The starting design is an antibody Fv directed at [ribosomal protein bS18]-alanine N-acetyltransferase from Pseudomonadota, and its placement on the target is uncertain. All structures and binding effects here come from computer prediction, with nothing measured at the bench.

Target: MSIEVRSALPGDLAALVAIENAAFSGDKLSERSLRRLSSAETAIVGVAEERGKVLGYALALTRRTSGVARLYSIAVAPEETGKGVAALLLHYVENAACGRGFHTMRLEVRSDNKPAIRLYEKMGYRSFAQYENYYHDGMNALRYQKSLCAR

Starting design: VH: QVQLVQSGAEVKKPGSSVKVSCKASGYTFTNYYISWVRQAPGQGLEYLGIINPKTGKTNYNEKFKGRVTITADKSTSTAYMELSSLRSEDTAVYYCARDYVSDGPRSYGLDVWGQGTMVTVSS VL: DVVMTQSPLSLPVTLGQPASISCRSSQSVDYFDGDTSLYWFQQRPGQSPRRLIYKILFQDSGVPDRFSGSGSGTDFTLKISRVEAEDVGVYYCMQRTPRLYTFGQGTKLEIK

Co-folded model of the target and the binder:
Amino acid sequence: MSIEVRSALPGDLAALVAIENAAFSGDKLSERSLRRLSSAETAIVGVAEERGKVLGYALALTRRTSGVARLYSIAVAPEETGKGVAALLLHYVENAACGRGFHTMRLEVRSDNKPAIRLYEKMGYRSFAQYENYYHDGMNALRYQKSLCAR
Amino acid sequence: QVQLVQSGAEVKKPGSSVKVSCKASGYTFTNYYISWVRQAPGQGLEYLGIINPKTGKTNYNEKFKGRVTITADKSTSTAYMELSSLRSEDTAVYYCARDYVSDGPRSYGLDVWGQGTMVTVSS
Amino acid sequence: DVVMTQSPLSLPVTLGQPASISCRSSQSVDYFDGDTSLYWFQQRPGQSPRRLIYKILFQDSGVPDRFSGSGSGTDFTLKISRVEAEDVGVYYCMQRTPRLYTFGQGTKLEIK
Repeated sequence: MSIEVRSALPGDLAALVAIENAAFSGDKLSERSLRRLSSAETAIVGVAEERGKVLGYALALTRRTSGVARLYSIAVAPEETGKGVAALLLHYVENAACGRGFHTMRLEVRSDNKPAIRLYEKMGYRSFAQYENYYHDGMNALRYQKSLCAR
Repeated sequence: QVQLVQSGAEVKKPGSSVKVSCKASGYTFTNYYISWVRQAPGQGLEYLGIINPKTGKTNYNEKFKGRVTITADKSTSTAYMELSSLRSEDTAVYYCARDYVSDGPRSYGLDVWGQGTMVTVSS
Repeated sequence: DVVMTQSPLSLPVTLGQPASISCRSSQSVDYFDGDTSLYWFQQRPGQSPRRLIYKILFQDSGVPDRFSGSGSGTDFTLKISRVEAEDVGVYYCMQRTPRLYTFGQGTKLEIK
């Protein structure tokens, strides 16, 4: 594969803003938030690139008082979908979280988002809980988790 | 450029109904929810309900259930809120606001607000 | 239902000085391991509300750096590091449960 996944760098900021704007129609992370999170010790930001082009990013959030990391966002440039970029990004943030001493990765997904559910299950996540009628339209939020750093 | 423009002020008698419109522009109307919030004179903010313009599904604050009806017209990119059986305590500015629900734990709501519609209920 | 309680309700501040607004929920609003549904809005005189902060600490686009949010569980704070004349208005915290937004009573910030 020619796709490399690495830690976010200051030079990536413009690309991250562009991907955020293209992938989401609202409630976007601002340029300032992306800059802050890219250097925050409570965040893990992975970037996927190919030949200098940023294809996507992933953001996991952490707390010093918990062994649980949370996948907050995965975004792939719309023209780069279908290349396995999301899986590579997920692997990266899982490994980085493990390296920082977090033993579990958790996420939430709409129960009707079958493509995302299939990805997470293929990546070794298991559903462990749900909140009924969490979303405004009455859809459930499924909670998935995966143990990190298997020994 | 994202805008929500509401219909003009209304004066109503107790027992009647009011229907406020909220026209959206500058974005894809069906990609966001529309919520309604009111503010009585000198008071705080109070949530009424929400609609998904794509599906027409609604959720209402129980306090207003049975009196509030929220609808959307995709062809005109306009949401409507109708409040029936009006009382003097329904006198308020009524706001629409754009709302967003994403997969997973993305941020919610109320990022863009209409200018407000004053509804006065008096005999 | 979750009740949101703000303090103070009235906050006179000298220009250039810091301001701090408290918001307390009647129950935890931490629904997903630190993904807290807590928001801050500003309403300037004669204007519609404007979202400042979402999910406790994330600033909306165009919000000045002097605004910051913090807190967890049931106790949350909006801070303004140096109050400017344009900051006059009423500030609301809000929480979201799956079916209901509930707002604090509001805190009126004034320049003394």

Numbering runs sequentially along each chain. Binder residues are marked heavy or light.

## Design 1

Heavy Gly104Val is predicted to leave binding about as tight as before. The change puts a branched side chain at a flexible point in CDR-H3. Neither version has a reliable pose, so contacts cannot explain the result. The starting design remains the baseline.

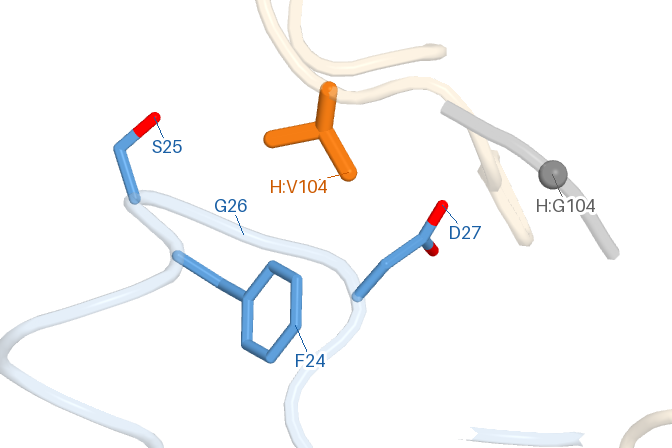
Heavy Gly104Val near target Phe24 to Asp27, with the old binder laid onto the new pose (old side chain gray, new orange, target residues blue). Throughout, dashed lines are the polar contacts of just the one model drawn; only those that persist from model to model count as bonds in the text.

## Design 2

For heavy Tyr108Trp/light Phe58Lys, we'd expect weaker binding than the baseline's. CDR-H3 gets a larger aromatic group, while CDR-L2 trades a ring for a positive charge. Placement is still uncertain and neither change can be singled out. Both are dropped.

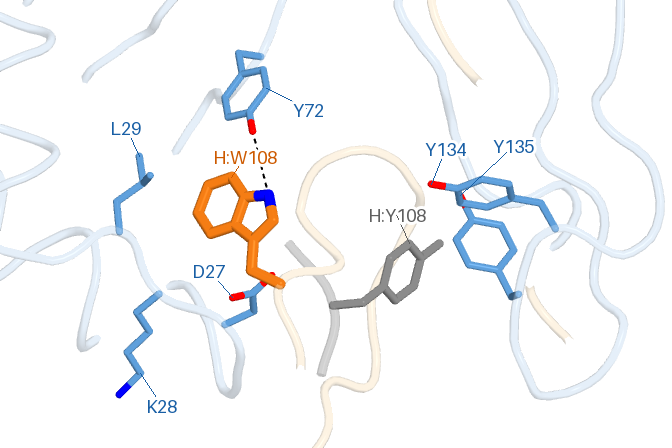
Heavy Tyr108Trp with target Asp27, Lys28, Leu29, Tyr72, Tyr134 and Tyr135.

## Design 3

Judged against the baseline, heavy Asn52Tyr/heavy Gly109Ser has a firmer predicted hold. The binder now settles into a defined pose. Heavy Tyr52 in CDR-H2 rests against target Asp137, while heavy Ser109 in CDR-H3 makes no consistent target contact. The ring may supply packing surface, or the serine may steady its loop, so the credit belongs to the pair. This becomes the baseline.

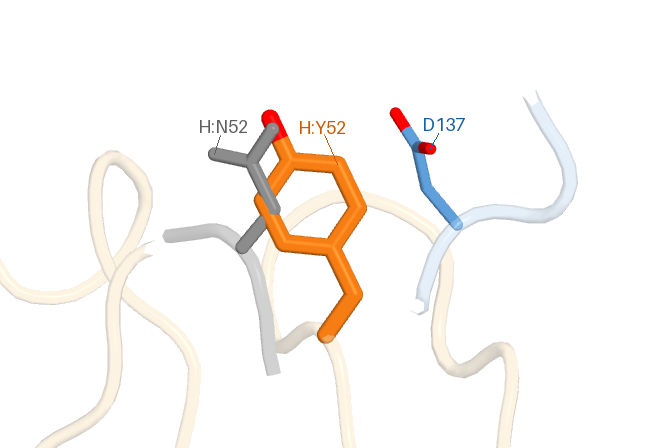
Heavy Asn52Tyr beside target Asp137.

## Design 4

The heavy Ser102Pro/light Asp35Asn variant is expected to bind about equally. In CDR-H3, heavy Ser102 only grazes target Arg110 and Tyr135, whereas proline packs against the tyrosine. In CDR-L1, light Asn35 stays against target Arg70 but gives up the aspartate's salt bridge to it, along with a like-charge approach to target Glu108. Gains and losses may cancel. Neither change is kept.

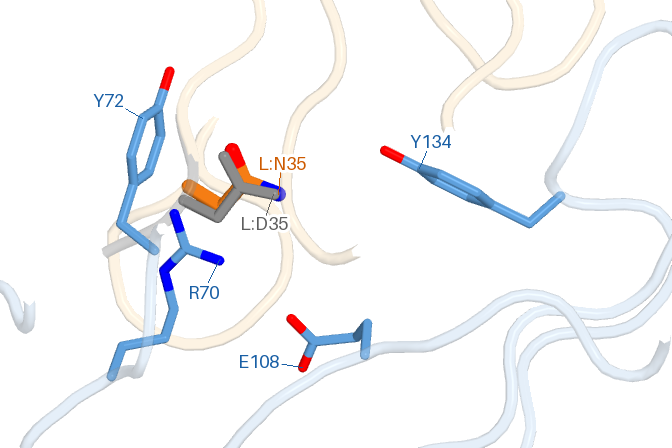
Light Asp35Asn among target Arg70, Tyr72, Glu108 and Tyr134.

## Design 5

Light Phe32Asp is a predicted impairment. This CDR-L1 phenylalanine lies against target Glu108, Tyr131, Tyr134 and Arg143, and its backbone hydrogen-bonds to target Arg70. With aspartate, the pose becomes uncertain. A small acid presumably cannot fill the ring's place and may be repelled by the glutamate. The baseline stands.

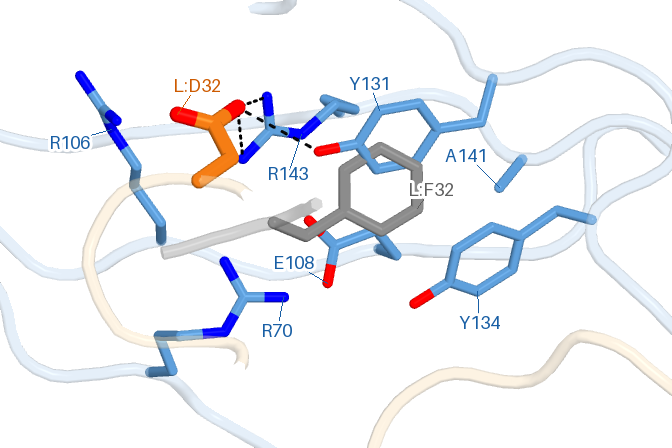
Light Phe32Asp with target Arg70, Glu108, Tyr131, Tyr134 and Arg143.

## Design 6

Heavy Arg106Tyr/light Arg99Leu is predicted to make a far looser binder than the baseline. Heavy Arg106 in CDR-H3 forms a salt bridge with target Glu20, hydrogen-bonds to target Tyr57 and Ser73, and lies along target Phe24 and Leu29. Light Arg99 in CDR-L3 merely brushes target Asn133 and Gly138. The variant has no dependable pose. Losing the well-connected heavy arginine is the likelier cause, though it is not isolated. Both changes are dropped.

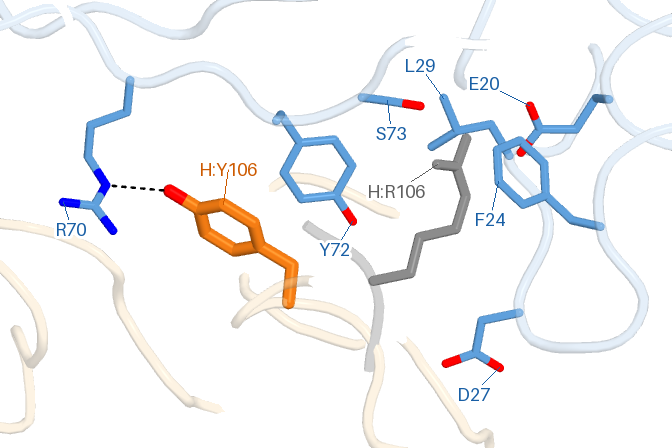
Heavy Arg106Tyr with target Glu20, Phe24, Leu29 and Ser73.

## Design 7

Heavy Arg106Gln/light Leu57Lys is expected to leave the binder holding far less tightly, and the pose again becomes unreliable. Glutamine can hydrogen-bond but lacks the charge to pair with target Glu20. Light Leu57 in CDR-L2 only skims target Ser33 and Arg36, although a lysine could be repelled by that arginine. Two large losses now implicate heavy Arg106, each alongside a second change. The baseline is unchanged.

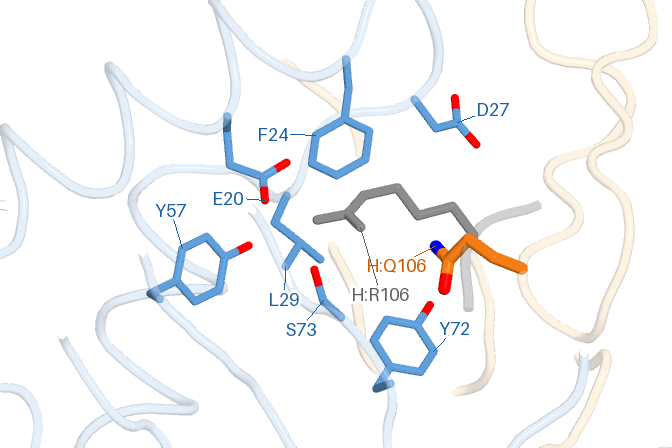
Heavy Arg106Gln, laid onto the earlier design's pose, with target Glu20, Phe24, Leu29, Tyr57 and Ser73.

## Design 8

With light Asp30Tyr, we'd expect binding to be weaker than the baseline's. The CDR-L1 aspartate has only marginal contact with target Arg63, yet replacing it leaves placement uncertain. Charge attraction may matter here, or the ring may be too bulky; so slight a contact does not settle it. Aspartate stays.

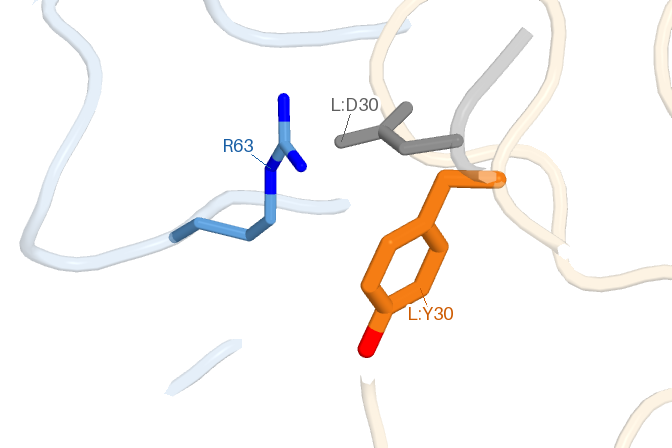
Light Asp30Tyr near target Arg63.

## Design 9

Against the baseline, the modelled hold of heavy Ser102Arg is neither firmer nor looser. Where serine grazes target Arg110 and Tyr135, arginine reaches target Phe24 and hydrogen-bonds to the backbone of target Asp27. Elsewhere, light Phe67 loses a backbone hydrogen bond to target Arg32. That loss, or the cost of ordering a long side chain, may offset the gains. The change is not kept.

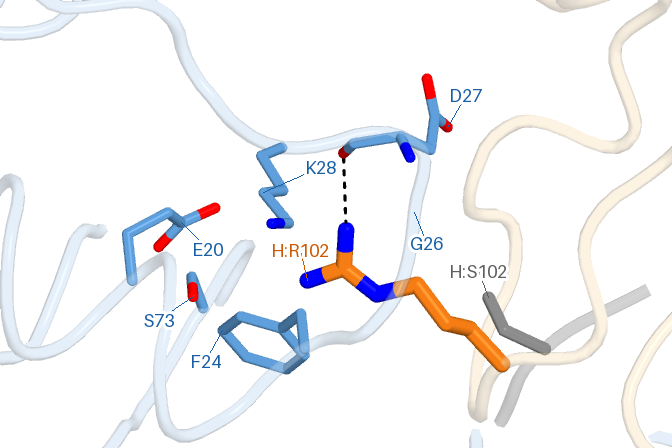
Heavy Ser102Arg with target Phe24, Gly26, Asp27 and Lys28.

## Design 10

The light Arg96Ser variant is predicted to bind better than the baseline. The CDR-L3 arginine packs against and hydrogen-bonds to target Tyr134, while serine just reaches target His136. Heavy Arg106 gains packing with target Tyr72 but loses its bond to target Tyr57, and heavy Tyr33 and light Pro98 lose contacts with target His136. The contacts do not explain the improvement, though relief of crowding is possible. This becomes the baseline.

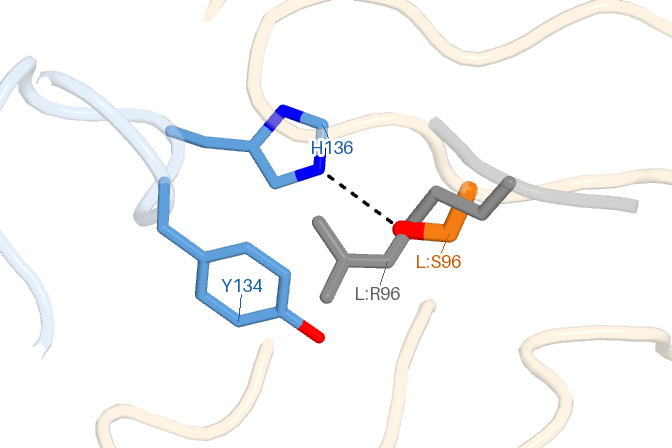
Light Arg96Ser beside target Tyr134 and His136.

## Design 11

Heavy Asp99Ile is a predicted improvement. The CDR-H3 aspartate has no stable partner on the target, whereas isoleucine packs against target His136. Heavy Tyr33 and light Pro98 also regain their contacts with that histidine, though some hydrogen bonds elsewhere are lost. A nonpolar side chain plausibly encloses the ring without the cost of burying a charge. The change is carried forward.

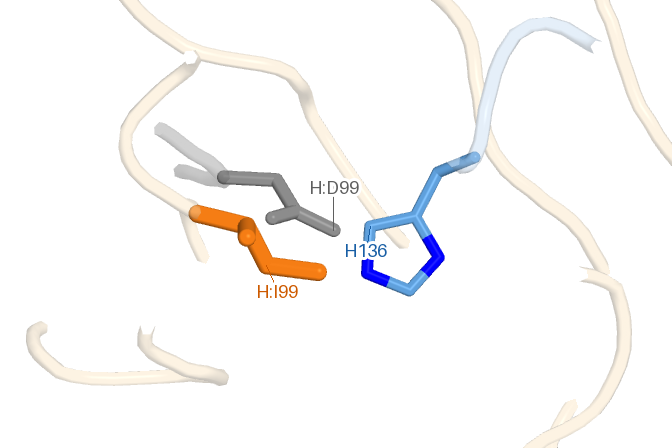
Heavy Asp99Ile beside target His136.

## Design 12

Heavy Tyr33Asn is expected to make a looser binder than the baseline. The CDR-H1 tyrosine lies against target His136 and Asp137 and hydrogen-bonds to the latter. Asparagine hardly reaches either, suggesting that polarity cannot replace the ring's length and surface. Tyrosine stays.

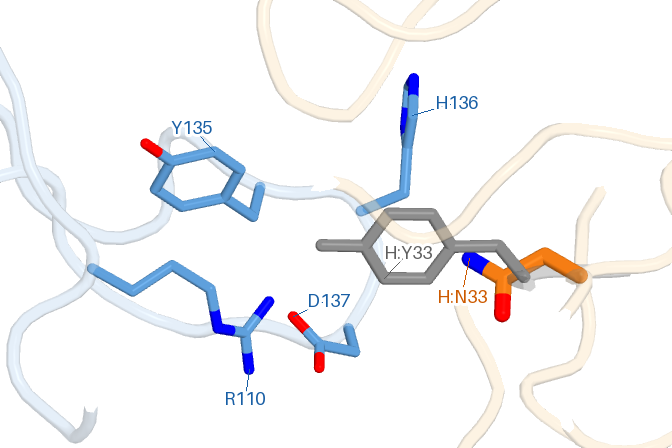
Heavy Tyr33Asn with target Arg110, Tyr135, His136 and Asp137.

## Design 13

Light Phe58His is predicted to leave the binder holding less tightly. The CDR-L2 phenylalanine sits against Leu37 on a target helix, while histidine only brushes target Ser33 and Arg36. The salt bridge from light Asp30 to target Arg63 also goes. The smaller, more polar ring seems a poorer match for leucine, and the baseline stands.

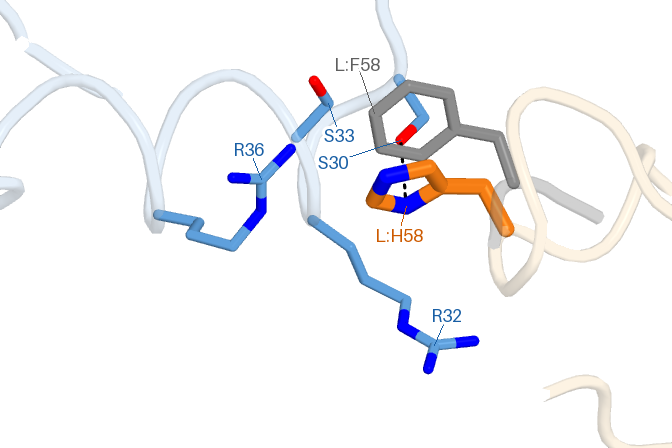
Light Phe58His with target Ser30, Arg32, Ser33 and Arg36, the old binder laid onto the new pose.

## Design 14

For heavy Tyr108Asp/light Tyr31Ile, we'd expect binding on par with the baseline's. Heavy Tyr108 packs against target Asp27, and aspartate puts a like charge there instead. In CDR-L1, light Ile31 keeps the tyrosine's contact with target Tyr131 and adds target Tyr134. Heavy Asp111 also loses its close approach to target Asp27. These shifts may balance the new repulsion. Neither change is kept.

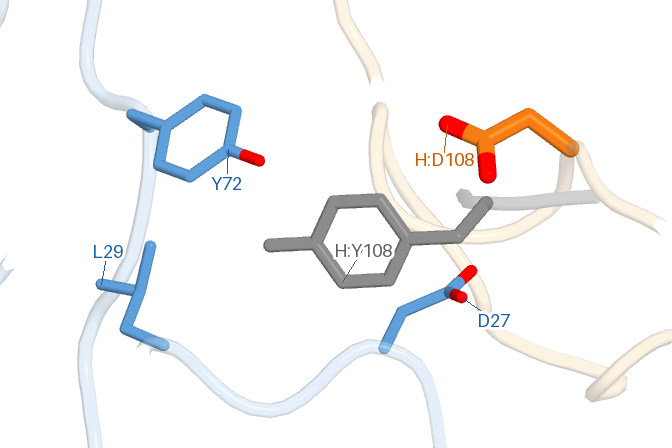
Heavy Tyr108Asp with target Asp27, Leu29 and Tyr72.

## Design 15

Judged against the baseline, heavy Ser102Pro/light Tyr54Ile has a firmer predicted hold. Proline again turns a glancing contact with target Tyr135 into packing. In the framework, light Tyr54 skims target Lys28, Leu29 and Ser33, while isoleucine makes no lasting contact. Heavy Arg106 gains packing with target Leu29, and light Asp35 with target Arg70. The same proline gives no net gain in design 4, with a different partner and baseline, so neither change earns sole credit. Both are kept.

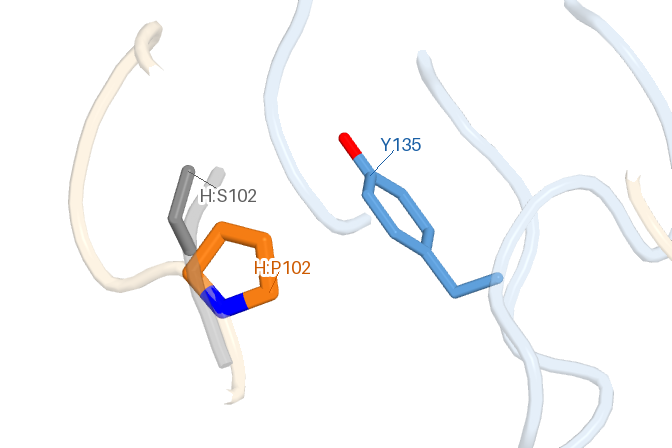
Heavy Ser102Pro beside target Tyr135.

## The resulting binder

Design 15 is the best overall and is predicted to bind far better than the start. It carries heavy Asn52Tyr/Asp99Ile/Ser102Pro/Gly109Ser and light Tyr54Ile/Arg96Ser, and its modelled interface is well defined.

Final design: VH: QVQLVQSGAEVKKPGSSVKVSCKASGYTFTNYYISWVRQAPGQGLEYLGIIYPKTGKTNYNEKFKGRVTITADKSTSTAYMELSSLRSEDTAVYYCARIYVPDGPRSYSLDVWGQGTMVTVSS VL: DVVMTQSPLSLPVTLGQPASISCRSSQSVDYFDGDTSLYWFQQRPGQSPRRLIIKILFQDSGVPDRFSGSGSGTDFTLKISRVEAEDVGVYYCMQSTPRLYTFGQGTKLEIK

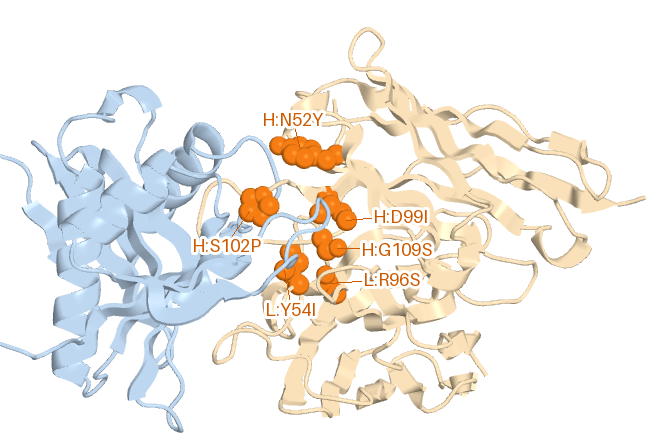
The final complex, with the target pale blue, the binder pale orange and side chains that differ from the start as orange spheres.

The predictions favor arginine at heavy 106, pairing with target Glu20 while lying against target Phe24, Leu29 and Tyr72. Around target Tyr135, His136 and Asp137, they favor rings and nonpolar surface: heavy Tyr33 and Ile99, with heavy Tyr52 and Pro102 supported only in pairs. Phenylalanine suits light 32, against target Tyr131 and Tyr134, and light 58, against target Leu37. Acids at light 30, 33 and 35 meet target Arg63, Arg106, Arg143 and Arg70, and serine is preferred to arginine at light 96.

They disfavor swapping the rings at heavy 33, light 32 or light 58 for smaller polar groups, putting tyrosine at light 30, leaving an acid at heavy 99 and, on paired evidence, giving up heavy Arg106.